Design review of a nanobody against a Thiotrichaceae DUF4166 protein

A lone tyrosine, set in a loop near two aspartates, marked this site on the DUF4166 domain-containing protein from Thiotrichaceae. The rest was mostly strand surface, mixing charged and hydrophobic side chains. All structures and binding effects described here came from computational prediction, not measurement.

Target sequence: MKQKSLMQQALGEQWHKLPQALKNHYRVNEQGENSAEGKLNIYYPWFMQLPLTFMRLFGALVNRRGKNLDTKVSKTMKGDSEYWHRIIEFPNGKQINFNSIFVTNGHNEFIEYINSVLGLKMTAFVEDNKLRYESNGYVLKLGKLKIPIPEWLALGHASIVEWEYDKNDPQTFAMDFRIKHPLFGEVFCYEGKFITQLETESK

Starting nanobody: QVQLVESGGGLVQAGDSLRLSCAASGRRFALYTVGWFRQAPGKERERVASIEALGDSTDYADSVKGRFTISRDNAKRTLYLQMNTLKPEDTAVYYCAAEDSKGRYYWGQGTQVTVSS

The two are predicted to dock like this:
């Protein structure tokens, strides 16, 4: 049986409005798997170096800048959770692994857990032939408790935009991720171009 | 992993303009840093211009700044070099190149550009 990805569940009727490249990126095969590879640029202001380095102790985000960094993304759907693994390669041969677990949170909302404790609530929708995620607060998970954290008290508002950049190749897509804090401005961003493994389904 | 084919070379007069094209095979073109190199007889191959995979950042050799313009069209999988105000010193075989993630270069066959005085 074909399994719906979490993005398919979150978008519902809007799934059909996605450009084909994003459908190919966000679907999974019969084993619940998909992958993509591409290039990533990572930027952040100088004052974020120490906070991001501290957050790396908890496996969160990336604390190293770079341009045209080789990046591999794989996903695996297990039950009701979607596991994302990201490997970013830097020029000196160092790697940073940026992993997360997506779970549904009703309606068009999901939570991206970047470790066992910290999650980000996200709403996904399609606008102007692009996929957009907008954060809706943070969640601190302590055992069975889920404590909401307002965005201004944490890193700020996260926004993701993804789009098809080559209409003649439905396996290629681009993305832009940014966190903007109401007091400190843009505190983190990365942007990239990727080629997804799965092709458009026949039929 | 990528095949590159240059075109557009030829014989021109000093002061003329010429546009080189490089057709690339495969969808990975958009993910490569690509550029133009040239090699005059008896000299080492030198970088002329390059354009990064992300962000449209370009880089030019000092000898061609302001005269040459590199651009790319990912949908057509084509790299361009617009060469204006050509000089006899620009005479060389021009090569299209793509750089992979490990720093390896993939080269085209080259196209001859000859600028007569």
């Amino acid at each position: 049986m074909k399994q719906k990805s979490l993005m398919q569940q979150a978008l519902g009727e809007q799934w059909h409005k996605l450009p084909q490249a994003l459908k190919n990126h966000y679907r999974v095969n019969e084993q619940g798997e998909n992958s993509a590879e591409g290039k990533l640029n990572i930027y952040y202001p100088w004052f974020m170096q120490l906070p991001l380095t501290f957050m790396r102790l908890f496996g969160a985000l990336v604390n190293r800048r770079g341009k045209n960094l080789d990046t591999k993304v794989s996903k695996t759907m297990k039950g009701d959770s979607e596991y994302w693994h990201r490997i970013i390669e830097f020029p000196n041969g160092k790697q940073i692994n940026f992993n997360s677990i997506f779970v549904t949170n009703g309606h068009n909302e999901f939570i991206e857990y970047i470790n066992s404790v910290l999650g980000l609530k996200m709403t996904a929708f399609v606008e102007d032939n692009k996929l957009r995620y907008e954060s809706n607060g943070y969640v601190l998970k302590l055992g069975k408790l889920k404590i909401p954290i307002p965005e201004w008290l944490a890193l700020g508002h996260a926004s993701i935009v993804e789009w098809e950049y080559d209409k003649n190749d439905p396996q290629t897509f681009a993305m832009d991720f940014r966190i903007k804090h109401p007091l400190f401005g843009e505190v983190f961003c990365y942007e990239g171009k990727f080629i997804t493994q799965l092709e458009t389904e026949s039929k | 992993q990528v095949q590159l084919v240059e075109s557009g070379g030829g014989l021109v007069q000093a002061g003329d303009s010429l546009r080189l094209s490089c057709a690339a095979s495969g969808r990975r073109f958009a993910l490569y840093t690509v550029g133009w190199f040239r090699q005059a007889p008896g000299k080492e191959r030198e970088r002329v211009a390059s354009i990064e995979a992300l962000g449209d950042s370009t880089d030019y050799a000092d000898s061609v700044k302001g005269r040459f313009t590199i651009s790319r069209d990912n949908a057509k999988r084509t790299l361009y070099l617009q060469m204006n105000t050509l000089k006899p010193e620009d005479t060389a075989v021009y090569y299209c190149a793509a750089e992979d993630s490990k720093g390896r270069y993939y080269w085209g066959q080259g196209t001859q550009v000859t600028v007569s005085s």

Numbering runs sequentially along each chain and follows no antibody scheme. Each candidate was built on, and compared with, the best design so far, called the incumbent.

The first candidate carried R27F in CDR1. The arginine had formed a salt bridge with target D169, hydrogen-bonded to Q171 and lain against I195. On this swap, predicted binding suffered, and no reliable pose emerged. Phenylalanine could supply neither the charge nor the hydrogen bond, which probably explained the loss.

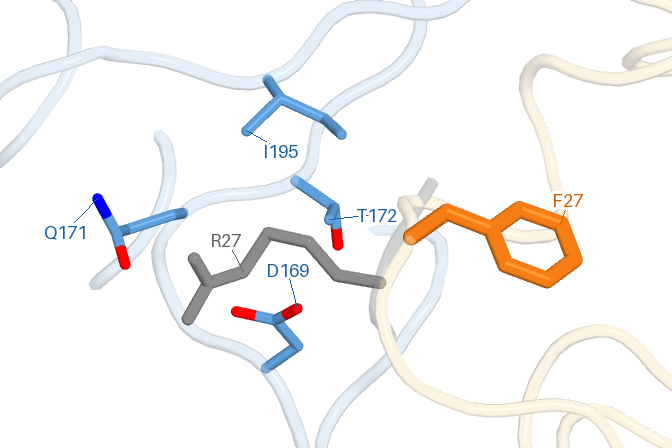
R27F overlaid on the earlier pose near target D169 and Q171, with the old side chain gray, the new one orange and target residues blue. Throughout, dashed lines are the polar contacts of just the one model drawn; the text goes by what most predictions agree on, which may be fewer bonds.

Next came L31M, at a CDR1 leucine resting on target G38, K39, K193 and I195. In this binder, the swap reduced predicted binding and left the docking uncertain. Methionine kept the hydrophobic character, so shape may have mattered on this patch of strands.

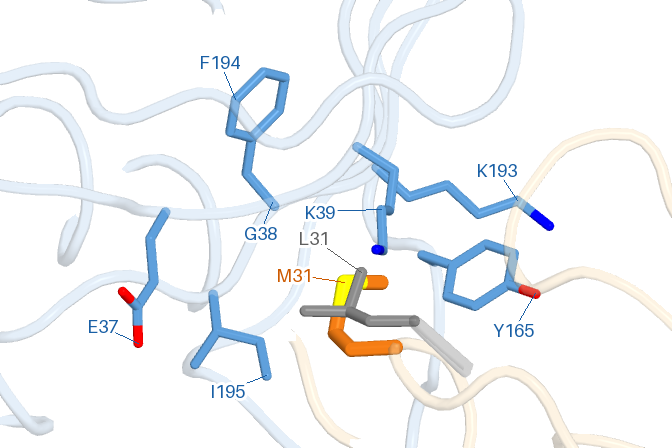
L31M beside target G38, K39, K193 and I195.

A30W was paired with S101D in CDR3. The alanine had touched target Y165, and the serine target D70. With these swaps, the modelled hold on the target loosened, and the binder could not be placed with confidence. Tryptophan may have been too bulky, or the new aspartate repelled by D70; the pairing left both possibilities open.

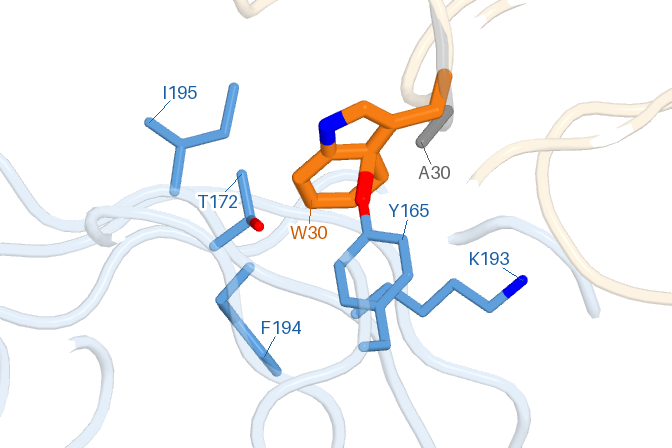
A30W near target Y165, T172 and K193.

Another candidate combined L31E with L54Y. L31 had lain across target G38 and I195, while L54 in CDR2 contacted K39, L40, N41, G192 and K193, its backbone hydrogen-bonded to N68. Relative to the incumbent, predicted affinity was lowered, with no dependable pose. A charge near I195 or a rigid ring among the strands could each have been responsible.

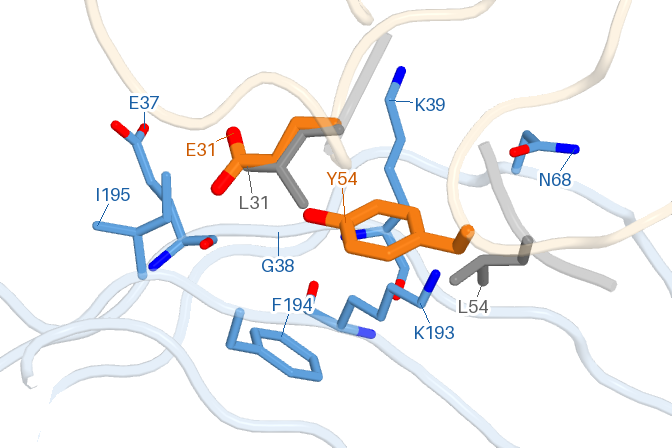
L54Y and L31E overlaid on the earlier pose, with target K39, N68, K193 and I195.

R28E and S101I changed the CDR1 arginine that formed a salt bridge with target E37 and the serine beside target D70. This candidate was expected to bind less avidly, and its position on the target was unresolved. Glutamate would have faced a like charge and isoleucine an acidic neighbour, though neither was tested alone.

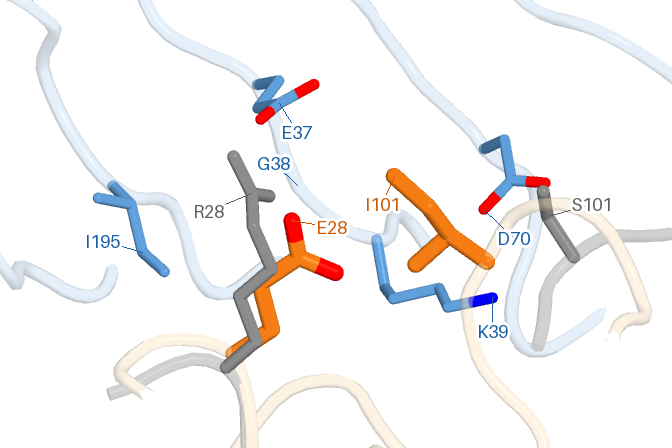
S101I and R28E overlaid on the earlier pose, near target D70 and E37.

A30M replaced the alanine whose only partner was target Y165. With this swap, predicted binding improved, and the candidate became the incumbent. Methionine reached target Y165, T172 and K193, and its backbone hydrogen-bonded to K193. Elsewhere, the backbone of binder A53 also bonded to K193, and framework N74 gained packing and a hydrogen bond with Y165. A flexible hydrophobic chain apparently filled space that alanine had left empty, helping its neighbours settle.

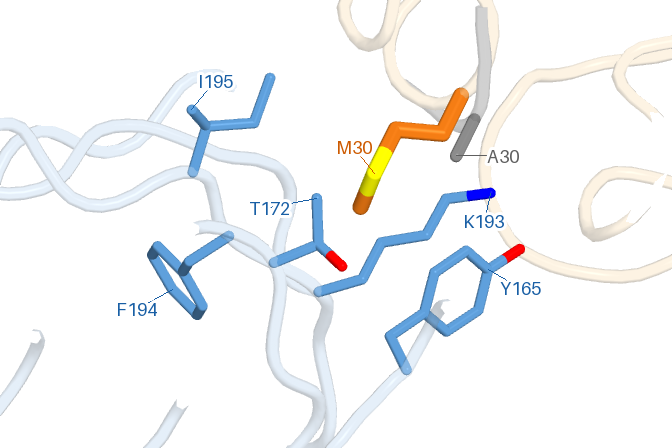
A30M among target Y165, T172 and K193.

M30Y then exchanged that methionine, lodged against target Y165, T172 and K193, for an aromatic residue. Here predicted binding suffered badly, and no credible pose was found. Read alongside the tryptophan candidate, this suggested a space that accepted a slender chain but not a broad ring.

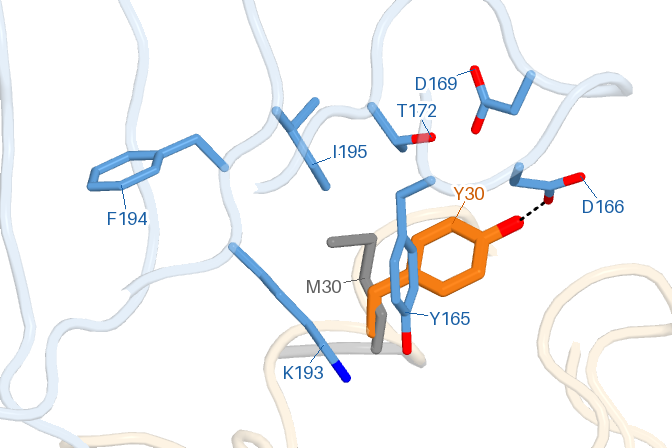
M30Y near target Y165, T172 and K193.

R28Y was tried with L31I. The arginine still paired with target E37, and the leucine now touched G38 and I195. In this binder, the two swaps boosted predicted binding, and both were carried forward. Y28 hydrogen-bonded to target E37 and packed against it and I195, while I31 covered E37, G38 and I195. The added packing plausibly outweighed the loss of the salt bridge and of two hydrogen bonds, from the binder's M30 backbone to K193 and its E52 to N68. Neither swap could be credited separately.

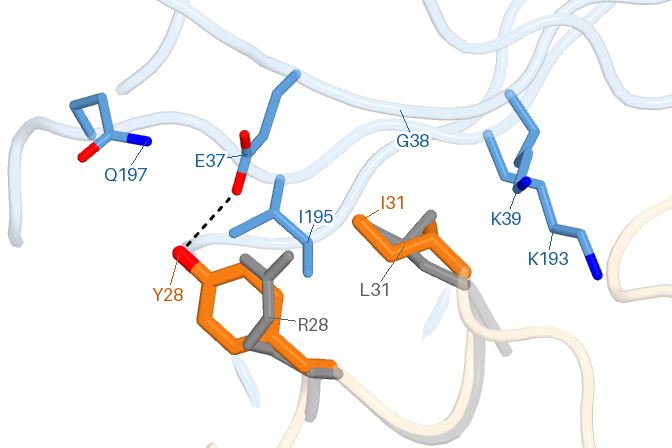
L31I and R28Y beside target E37, G38 and I195.

E52P altered a CDR2 glutamate that by then only leaned on target N68. With this swap, the computed hold was essentially unchanged, and the incumbent stayed. Proline kept the contact, and binder T33 gained a hydrogen bond to N68. The acidic group seemed dispensable.

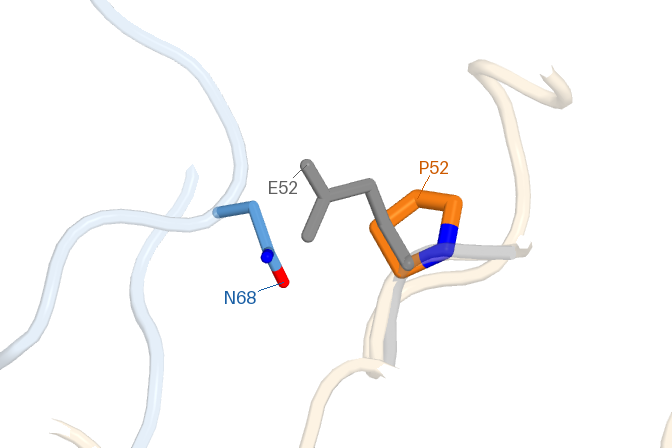
E52P next to target N68.

The following candidate joined T33H in CDR1 with S101N. The threonine had only grazed target K39, and the serine sat against target D70. Against the incumbent, predicted affinity was lowered. Histidine found no lasting partner, while asparagine kept the D70 contact. These small differences did not explain the decline.

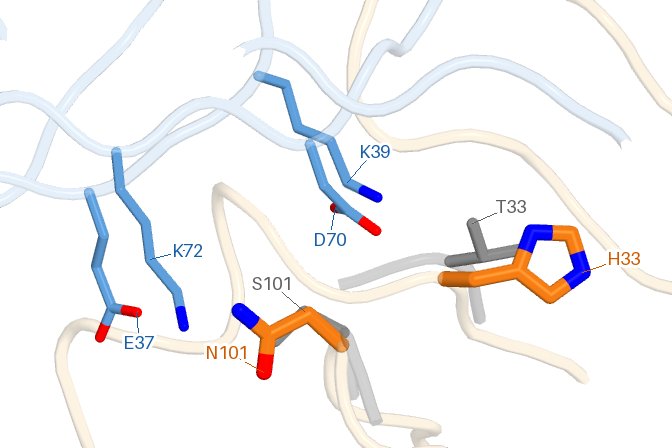
S101N and T33H near target D70 and K39.

I31L and A53V restored the original leucine and enlarged a CDR2 alanine. I31 had covered target E37, G38 and I195; A53 touched K39 and made backbone hydrogen bonds to N68 and K193. This pair was expected to bind far less avidly and gave no trustworthy pose. Since leucine had been accommodated earlier, valine crowding those backbone bonds was a reasonable suspect, though not an isolated one.

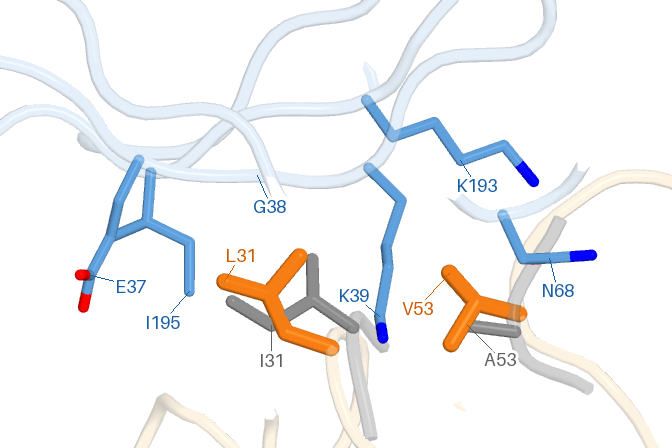
I31L and A53V among target G38, K39, N68, K193 and I195.

I31E and L54R put charges in place of the isoleucine over target G38 and I195 and the leucine between target K39 and K193. With both, predicted binding weakened sharply, and the docking became indeterminate. Glutamate would have given up hydrophobic packing, and arginine may have been repelled by the lysines.

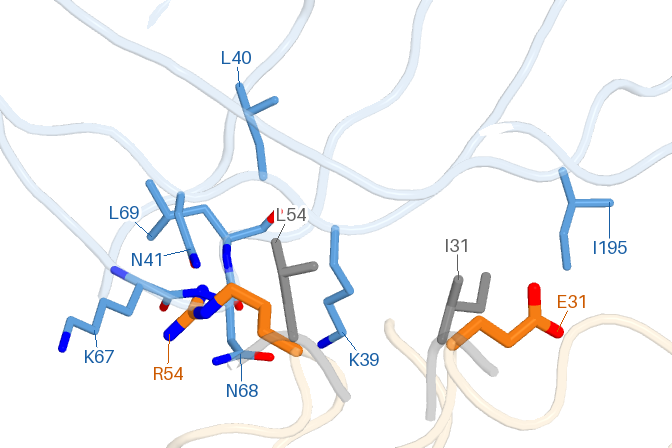
L54R and I31E overlaid on the earlier pose, with target K39, N41, N68 and I195.

L54M came with Y105F. L54 had spanned target K39, L40, N41, G192 and K193, whereas Y105 in CDR3 had no consistent target contact. For this pair, predicted binding improved, making it the new incumbent. Methionine gave up L40, reached E191 and kept the other contacts, including the backbone bond to N68. Binder M30 regained its backbone bond to K193, and I31 now touched K39. F105 stayed off the interface, so methionine's reach was the likelier cause, although an indirect contribution from Y105F could not be excluded.

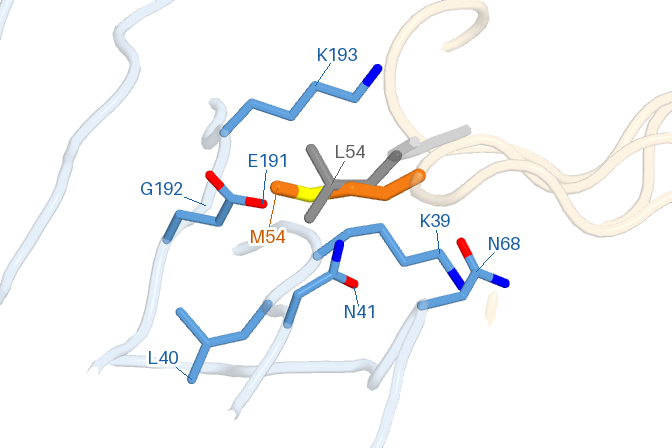
L54M among target K39, N41, E191, G192 and K193.

M54K placed a positive charge where methionine had contacted target K39, N41, E191, G192 and K193. In this binder, the swap greatly reduced predicted binding, and no convincing pose remained. Lysine is similarly long and flexible, so its charge probably clashed with the two target lysines, despite the nearby E191.

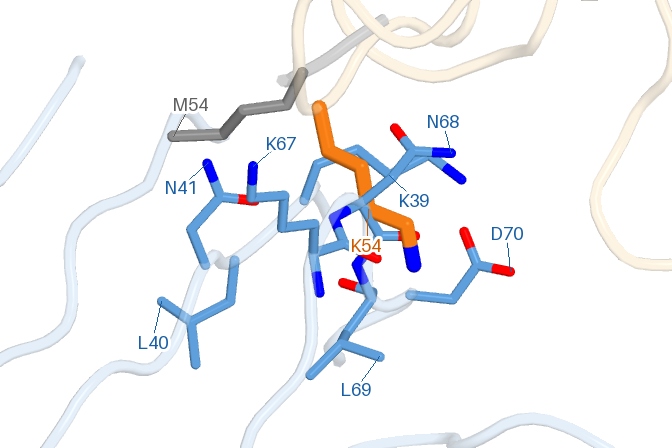
M54K overlaid on the earlier pose, near target K39, N41 and N68.

R27H replaced the arginine that packed against target D169, Q171, T172 and I195, with a salt bridge to D169 and a hydrogen bond to Q171. With this swap, the modelled hold loosened drastically. Histidine kept the packing partners and hydrogen-bonded to D169, but lost the salt bridge and the Q171 bond. The binder also lost its Y28 bond to E37, M30 backbone bond to K193 and I31 contact with K39. Arginine's charge and reach appeared to anchor the whole loop.

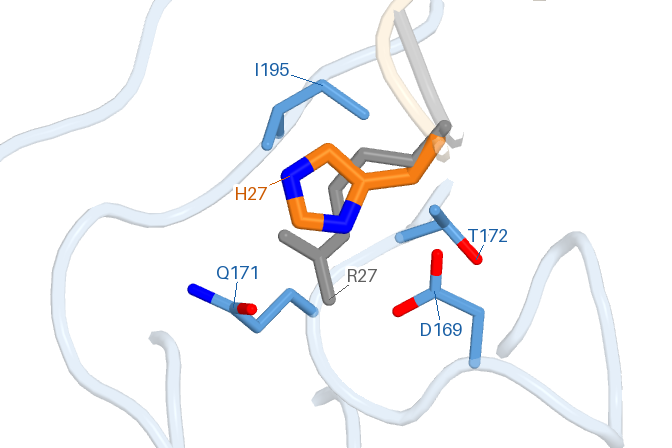
R27H beside target D169, Q171, T172 and I195.

The best design overall carried R28Y, A30M, L31I, L54M and Y105F. It was predicted to bind far better than the start, with moderate confidence in the modelled interface.

Final nanobody: QVQLVESGGGLVQAGDSLRLSCAASGRYFMIYTVGWFRQAPGKERERVASIEAMGDSTDYADSVKGRFTISRDNAKRTLYLQMNTLKPEDTAVYYCAAEDSKGRFYWGQGTQVTVSS

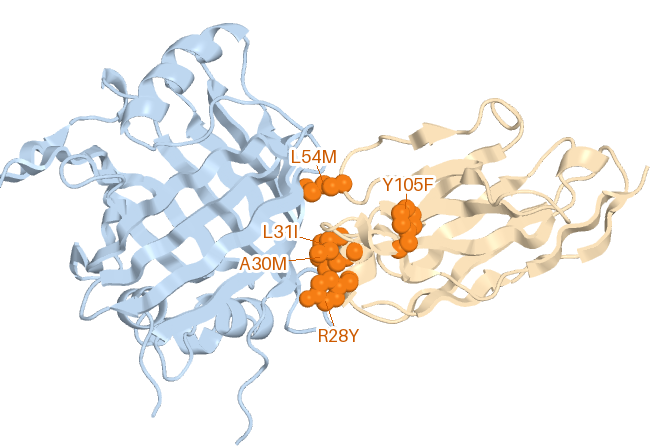
The final complex, with the target pale blue, the binder pale orange and side chains that differ from the start as orange spheres.

The predictions favored an interface carried by CDR1 and CDR2. They preferred arginine at binder position 27, facing target D169 and Q171, and flexible, uncharged methionines at 30, beside Y165, and at 54, between K39 and K193. Tyrosine at 28 and isoleucine at 31, supported only as a pair, covered target E37 and I195. The best design kept a small A53 with its backbone bonds, S101 against target D70, and framework N74 and R77 engaging target Y165 and the aspartates D166 and D169, respectively. Position 52 tolerated proline. The predictions disfavored rings at 27 or 30, methionine at 31 and positive charge at 54. On weaker evidence from paired swaps, they also argued against acids at 28, 31 or 101 and added bulk at 33, 53 or 101.